Mutating a nanobody against an Mrr-like domain protein

The target is a bacterial restriction system protein with an Mrr-like N-terminal domain.

Target sequence: MTDSPDWTWQDGWILMSLFLAHGESGAALHEIIAMADATNHAIPTPKELNSAFTKFTQRDLVEVIDERYVLAAEHLPGIKKAHDGRGGLFKSSDKGCKWLSKANLTLSNDRVIELSDTEVTAAYWQYRKESEQRKPR

Starting nanobody, numbered sequentially along the chain: QVQLQESGGGLVQAGGSLRLSCAASGYAGVRGPMGWYRQAPGKEREFVAAITPDGYTDYADSVKGRFTISRDNAKNTVYLQMNSLKPEDTAVYYCAAQRKYKTGDLYWGQGTQVTVSS

All structures and binding effects here, however plausible, are computed predictions rather than measurements.

The K102Y mutant is compared with the starting design, and its predicted binding is about the same. In CDR3, K102 rests against target W9. Tyrosine gives that up and only grazes target N40, while binder Q98 gains a hydrogen bond to N40. Loss and gain may cancel, and lysine stays.

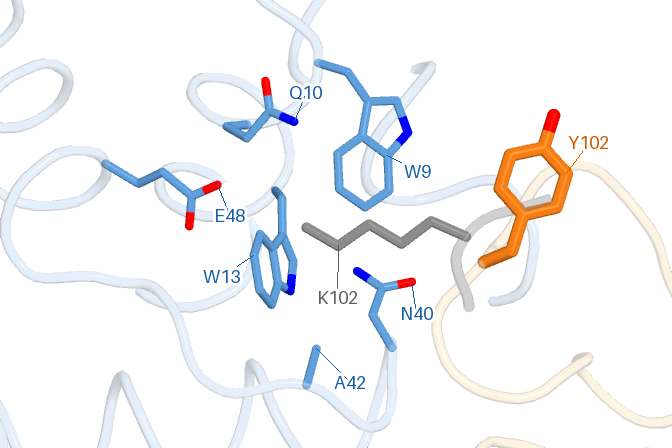
K102Y with target W9, N40 and E48, showing the old side chain in gray, the new one in orange and target residues in blue. These views use one predicted model apiece and draw its polar contacts as dashes; the text counts only contacts that most of the models share.

G35N is predicted to make the starting design a far looser binder. G35 in CDR1 lies just within reach of target F90, and the mutant cannot be placed reliably on the target. Glycine has no side chain, so it probably leaves room for the F90 ring that asparagine would take up.

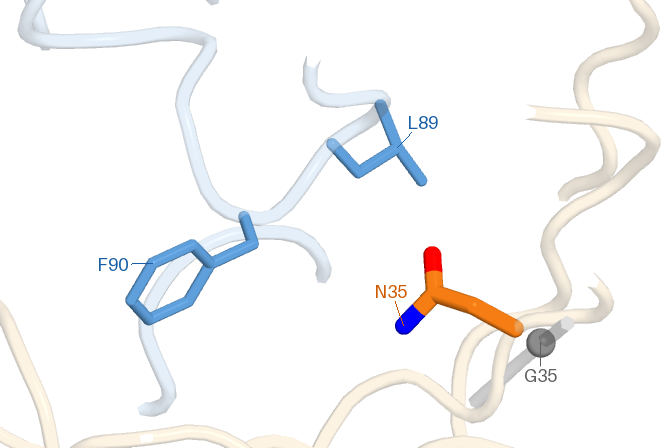
G35N with target L89 and F90.

When T52S/D58S/K102L is applied, binding is expected to weaken. Beforehand, CDR2 residue T52 contacts target A38, binder D58 hydrogen-bonds to the backbone of target L89, and binder K102 meets target W9. The mutant has no dependable bound model, so the loss cannot be traced to one mutation. The starting design stands.

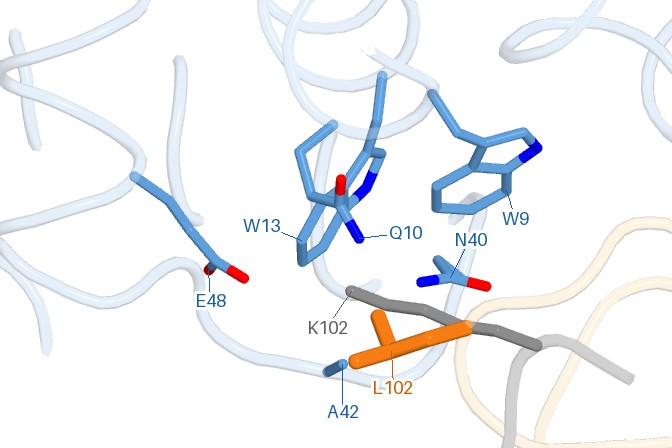
K102L with target W9, W13 and E48.

Set against the starting design, P53Y is predicted to bind better. The CDR2 proline only brushes target A38, and tyrosine makes no lasting contact. Elsewhere, binder Q98 gains a hydrogen bond to target N40 and binder K102 a salt bridge to target E48, though binder P33 leaves target L89. The benefit seems indirect, perhaps from freeing the backbone of proline's constraint. P53Y is carried forward.

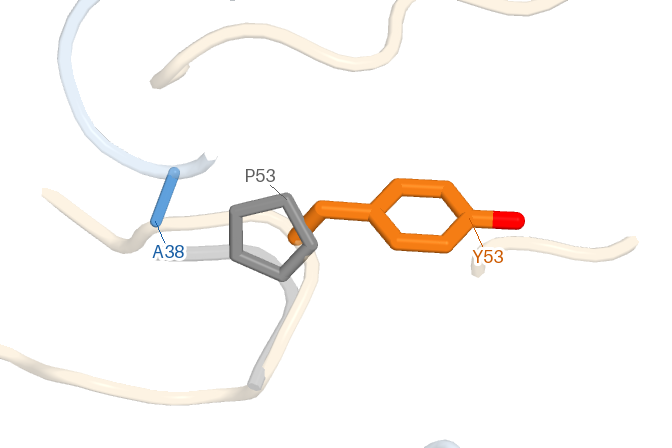
P53Y with target A38.

T52N gives a looser predicted binder than the best design so far. Asparagine keeps the contact with target A38 and adds L89, and binder R31 gains polar contacts with target D37 and Y127. However, binder Y37 loses its hydrogen bond to the target G87 backbone, and binder K102 leaves target W9 and W13. These losses may outweigh the gains, and threonine stays.

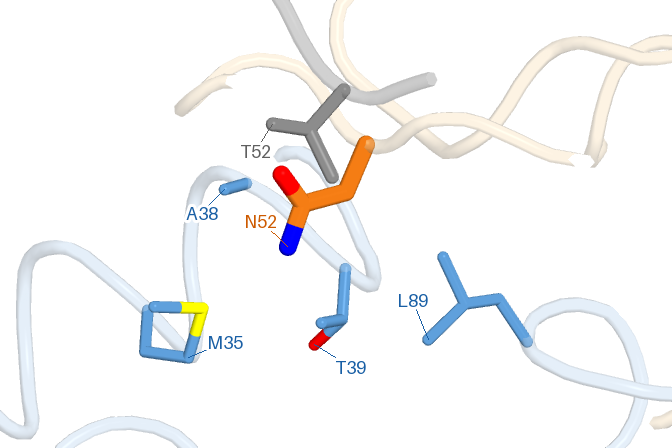
T52N with target A38 and L89.

With P33L, the modelled binding strengthens. This CDR1 proline lies against target T39 and F90, whereas leucine lies against L89 and F90. An aliphatic side chain plausibly suits that hydrophobic pair, enough to offset binder K102 losing target W9, W13 and E48. P33L joins P53Y.

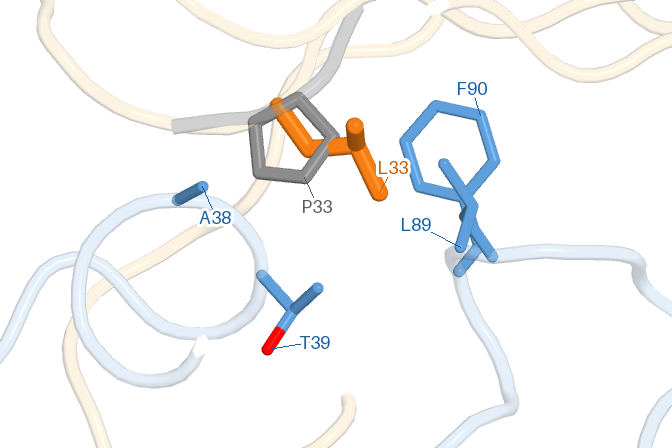
P33L with target T39, L89 and F90.

The Q98K/Y101G/G104D mutant is weighed against the best design so far, and its computed binding is better. In CDR3, K98 keeps glutamine's hydrogen bonds to target N40 and the T39 backbone. Y101G trades ring contacts with target W9, W13 and A42 for a backbone-to-backbone hydrogen bond with N40. Where G104 only skimmed target K91, aspartate contacts and hydrogen-bonds to target W9, despite the like charge of target D94 nearby. Binder K102 also regains target W9, W13 and E48, possibly using space the ring vacates. All three mutations are kept, with their separate contributions unknown.

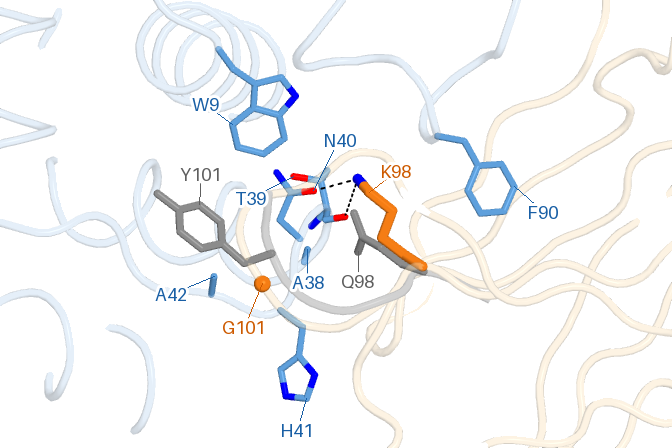
Y101G and Q98K with target W9, T39, N40 and A42.

G35L/G101T is expected to loosen binding greatly, and is dropped. No reliable complex emerges to explain why. Threonine could disturb the backbone bond from binder G101 to target N40, but the resemblance to G35N suggests that a side chain at binder position 35 again crowds target F90.

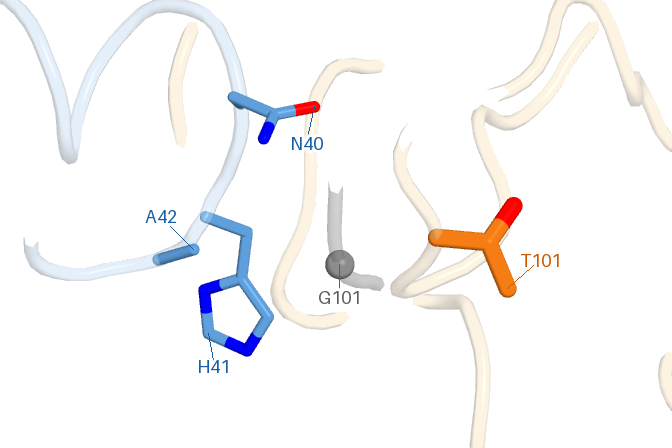
G101T with target N40, H41 and A42.

When G29T/K98N/G101H is applied, predicted binding weakens. Binder position 29 in CDR1 stays at the fringe of target H41. In CDR3, N98 keeps the bond to the target T39 backbone, but both it and H101 lack their predecessors' hydrogen bonds to target N40, and binder K102 leaves target W9. A poorer hold on N40 is a plausible cause, and none of the three is kept.

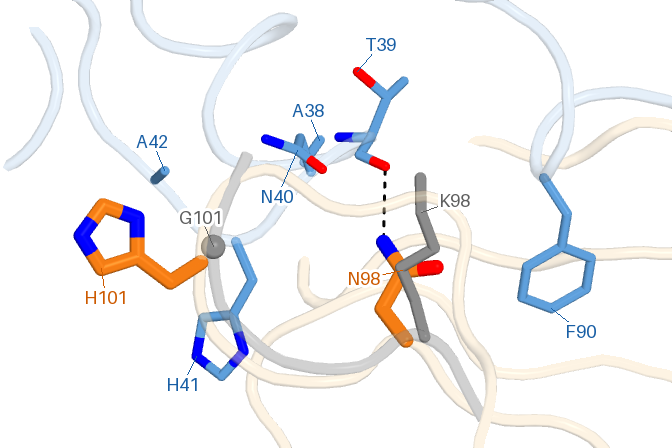
K98N and G101H with target T39, N40 and H41.

Compared with the best design so far, K102Y/T103S is predicted to bind better. Tyrosine replaces the salt bridge to target E48 with a hydrogen bond and lies against target W9 and Q10. S103, like threonine, hardly reaches the target. Binder D104 adds contacts with target K91 and D94, including a bond to the D94 backbone, while binder G101 loses its backbone pairing with target N40 and binder Y56 leaves target L20. K102Y alone was neutral earlier, so the gain may depend on the remodelled CDR3 or on serine. Both mutations are carried forward.

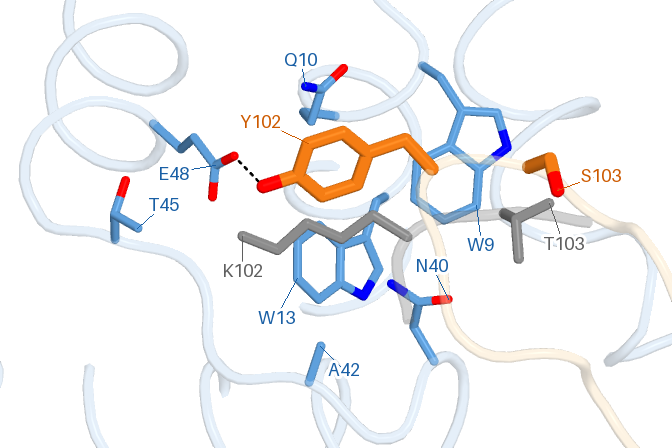
K102Y/T103S with target W9, Q10, N40 and E48.

Y56L is predicted to make the binder neither tighter nor looser. The CDR2 tyrosine touches target L89, and leucine touches target M35 instead. One hydrophobic contact appears to substitute for another, and Y56 stays.

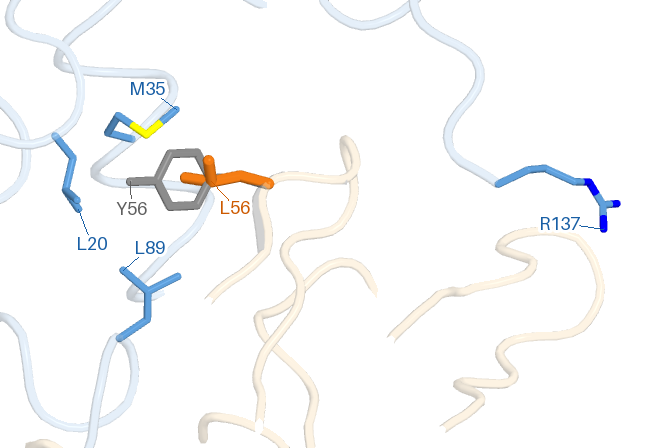
Y56L with target M35 and L89.

With D58S, the hold on the target is expected to weaken. Serine still touches target L89 but loses aspartate's hydrogen bond to its backbone, probably because it is too short. No other contact changes, which points to that bond as valuable. D58 is retained.

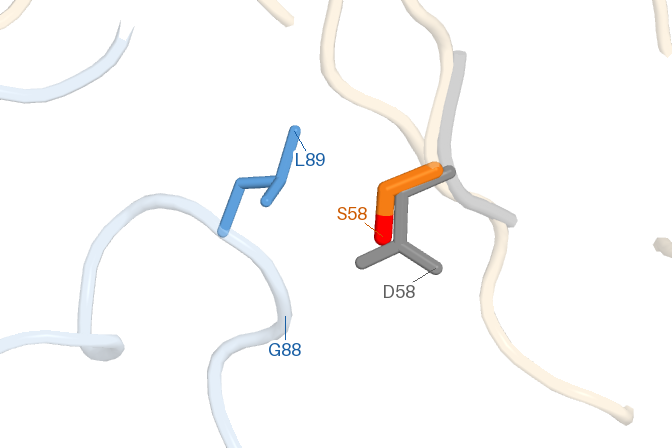
D58S with target G88 and L89.

The L33Y mutant is compared with the best design so far, and its predicted binding is far worse. Tyrosine keeps target L89 and F90, hydrogen-bonds to their backbones and adds T39. Binder R31 and Y37 also gain polar contacts, and the only loss is between binder Y56 and target L89. The contacts do not explain so large a drop, though the bulky, polar-tipped ring may strain this site. Leucine stays.

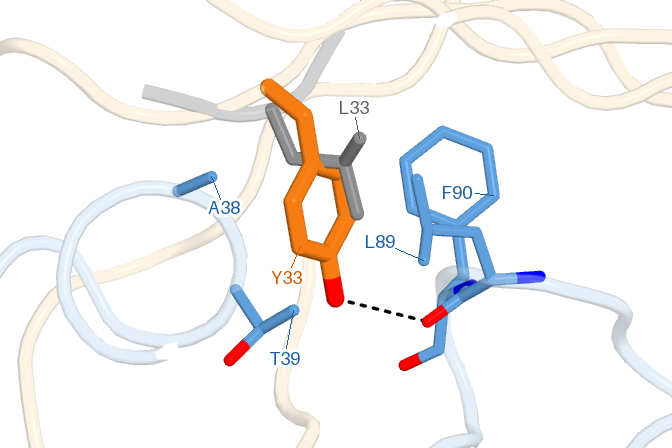
L33Y with target T39, L89 and F90.

A28G/Y102E/L106D is computed to give a looser binder. Position 28 in CDR1 has no stable contact either way. Binder E102 keeps target W9 but loses Q10 and E48, whose negative charge it now shares. Binder D106 nearly lets go of target F90, which leucine covered, and binder F47 loses that ring too. Hydrogen bonds to target N40 and W9 also disappear. Either new acid could be responsible, and the set is discarded.

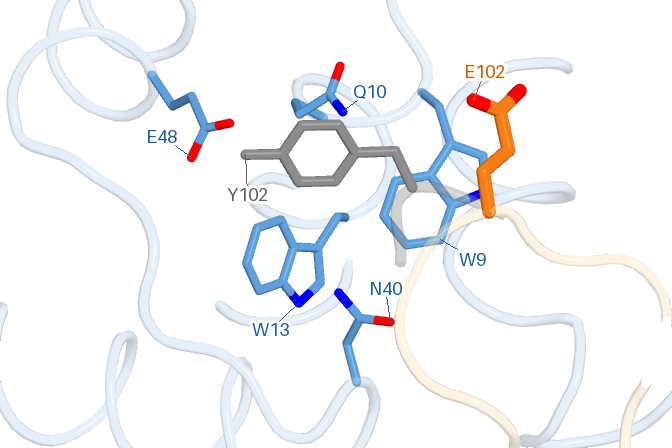
Y102E with target W9, Q10 and E48.

When D54G/Y56T/S103T is applied, modelled binding weakens. In CDR2, glycine removes aspartate's salt bridge to target R134 and hydrogen bond to S131, and the shorter T56 no longer reaches target L89. Binder position 103 remains marginal. The CDR2 losses are the likeliest explanation, although they cannot be separated, and nothing is carried forward.

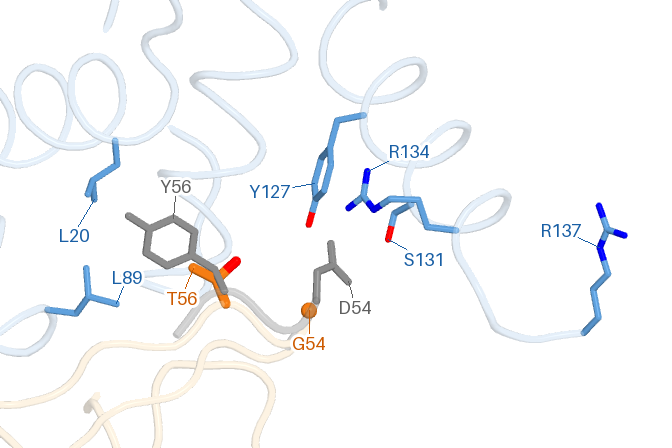
D54G and Y56T with target L89, S131 and R134.

Against the best design so far, G55P has roughly equivalent predicted binding. This CDR2 glycine only grazes target R137, and proline has no stable contact. Binder R31 picks up target D37 and Y127, and binder Y56 picks up target L20, without evident benefit. Glycine stays.

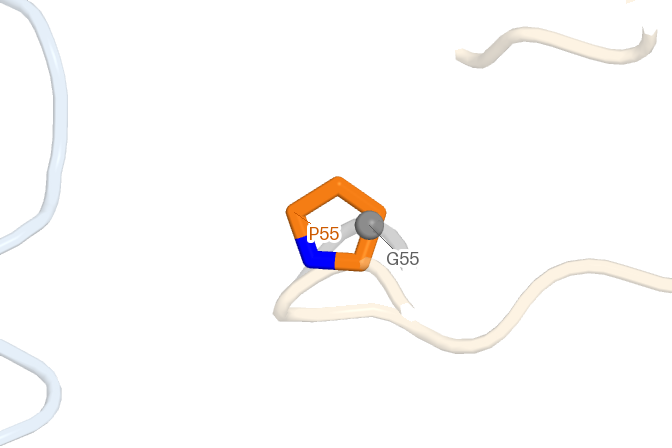
G55P, with no target residue near enough to draw.

The best design overall carries P33L/P53Y/Q98K/Y101G/K102Y/T103S/G104D. It is predicted to bind far better than the start, with a confidently modelled interface.

Final sequence: QVQLQESGGGLVQAGGSLRLSCAASGYAGVRGLMGWYRQAPGKEREFVAAITYDGYTDYADSVKGRFTISRDNAKNTVYLQMNSLKPEDTAVYYCAAKRKGYSDDLYWGQGTQVTVSS

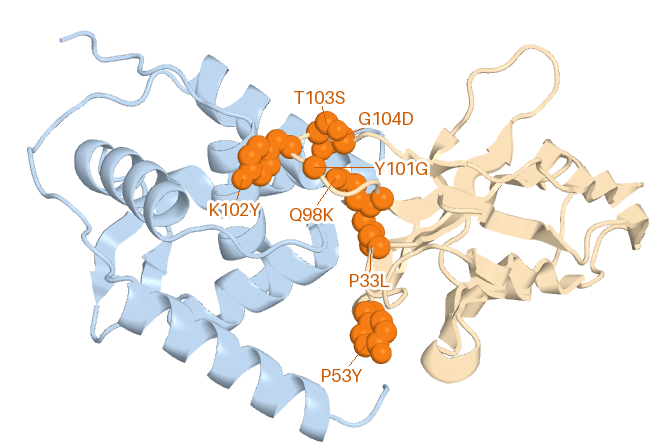
The final complex, with the target in pale blue, the binder in pale orange and side chains that differ from the start as orange spheres.

The predictions favor a binder that surrounds target L89 and F90 with hydrophobic side chains: leucine at 33, supported by Y37, F47, A50, A96 and L106, with glycine at 35 apparently leaving room. In CDR2 they favor threonine at 52, tyrosine over proline at 53, and tyrosine or leucine at 56. Aspartate suits 58, for the target L89 backbone, and probably 54, for target S131 and R134. In CDR3, where the gains come from combined mutations, they favor K98 and G101 facing target N40, Y102 facing target W9, Q10 and E48, and S103 beside a D104 that bonds to target W9. They argue against tyrosine at binder position 33, added bulk at 35, asparagine at 52 and serine at 58, and less certainly against acids at 102 and 106.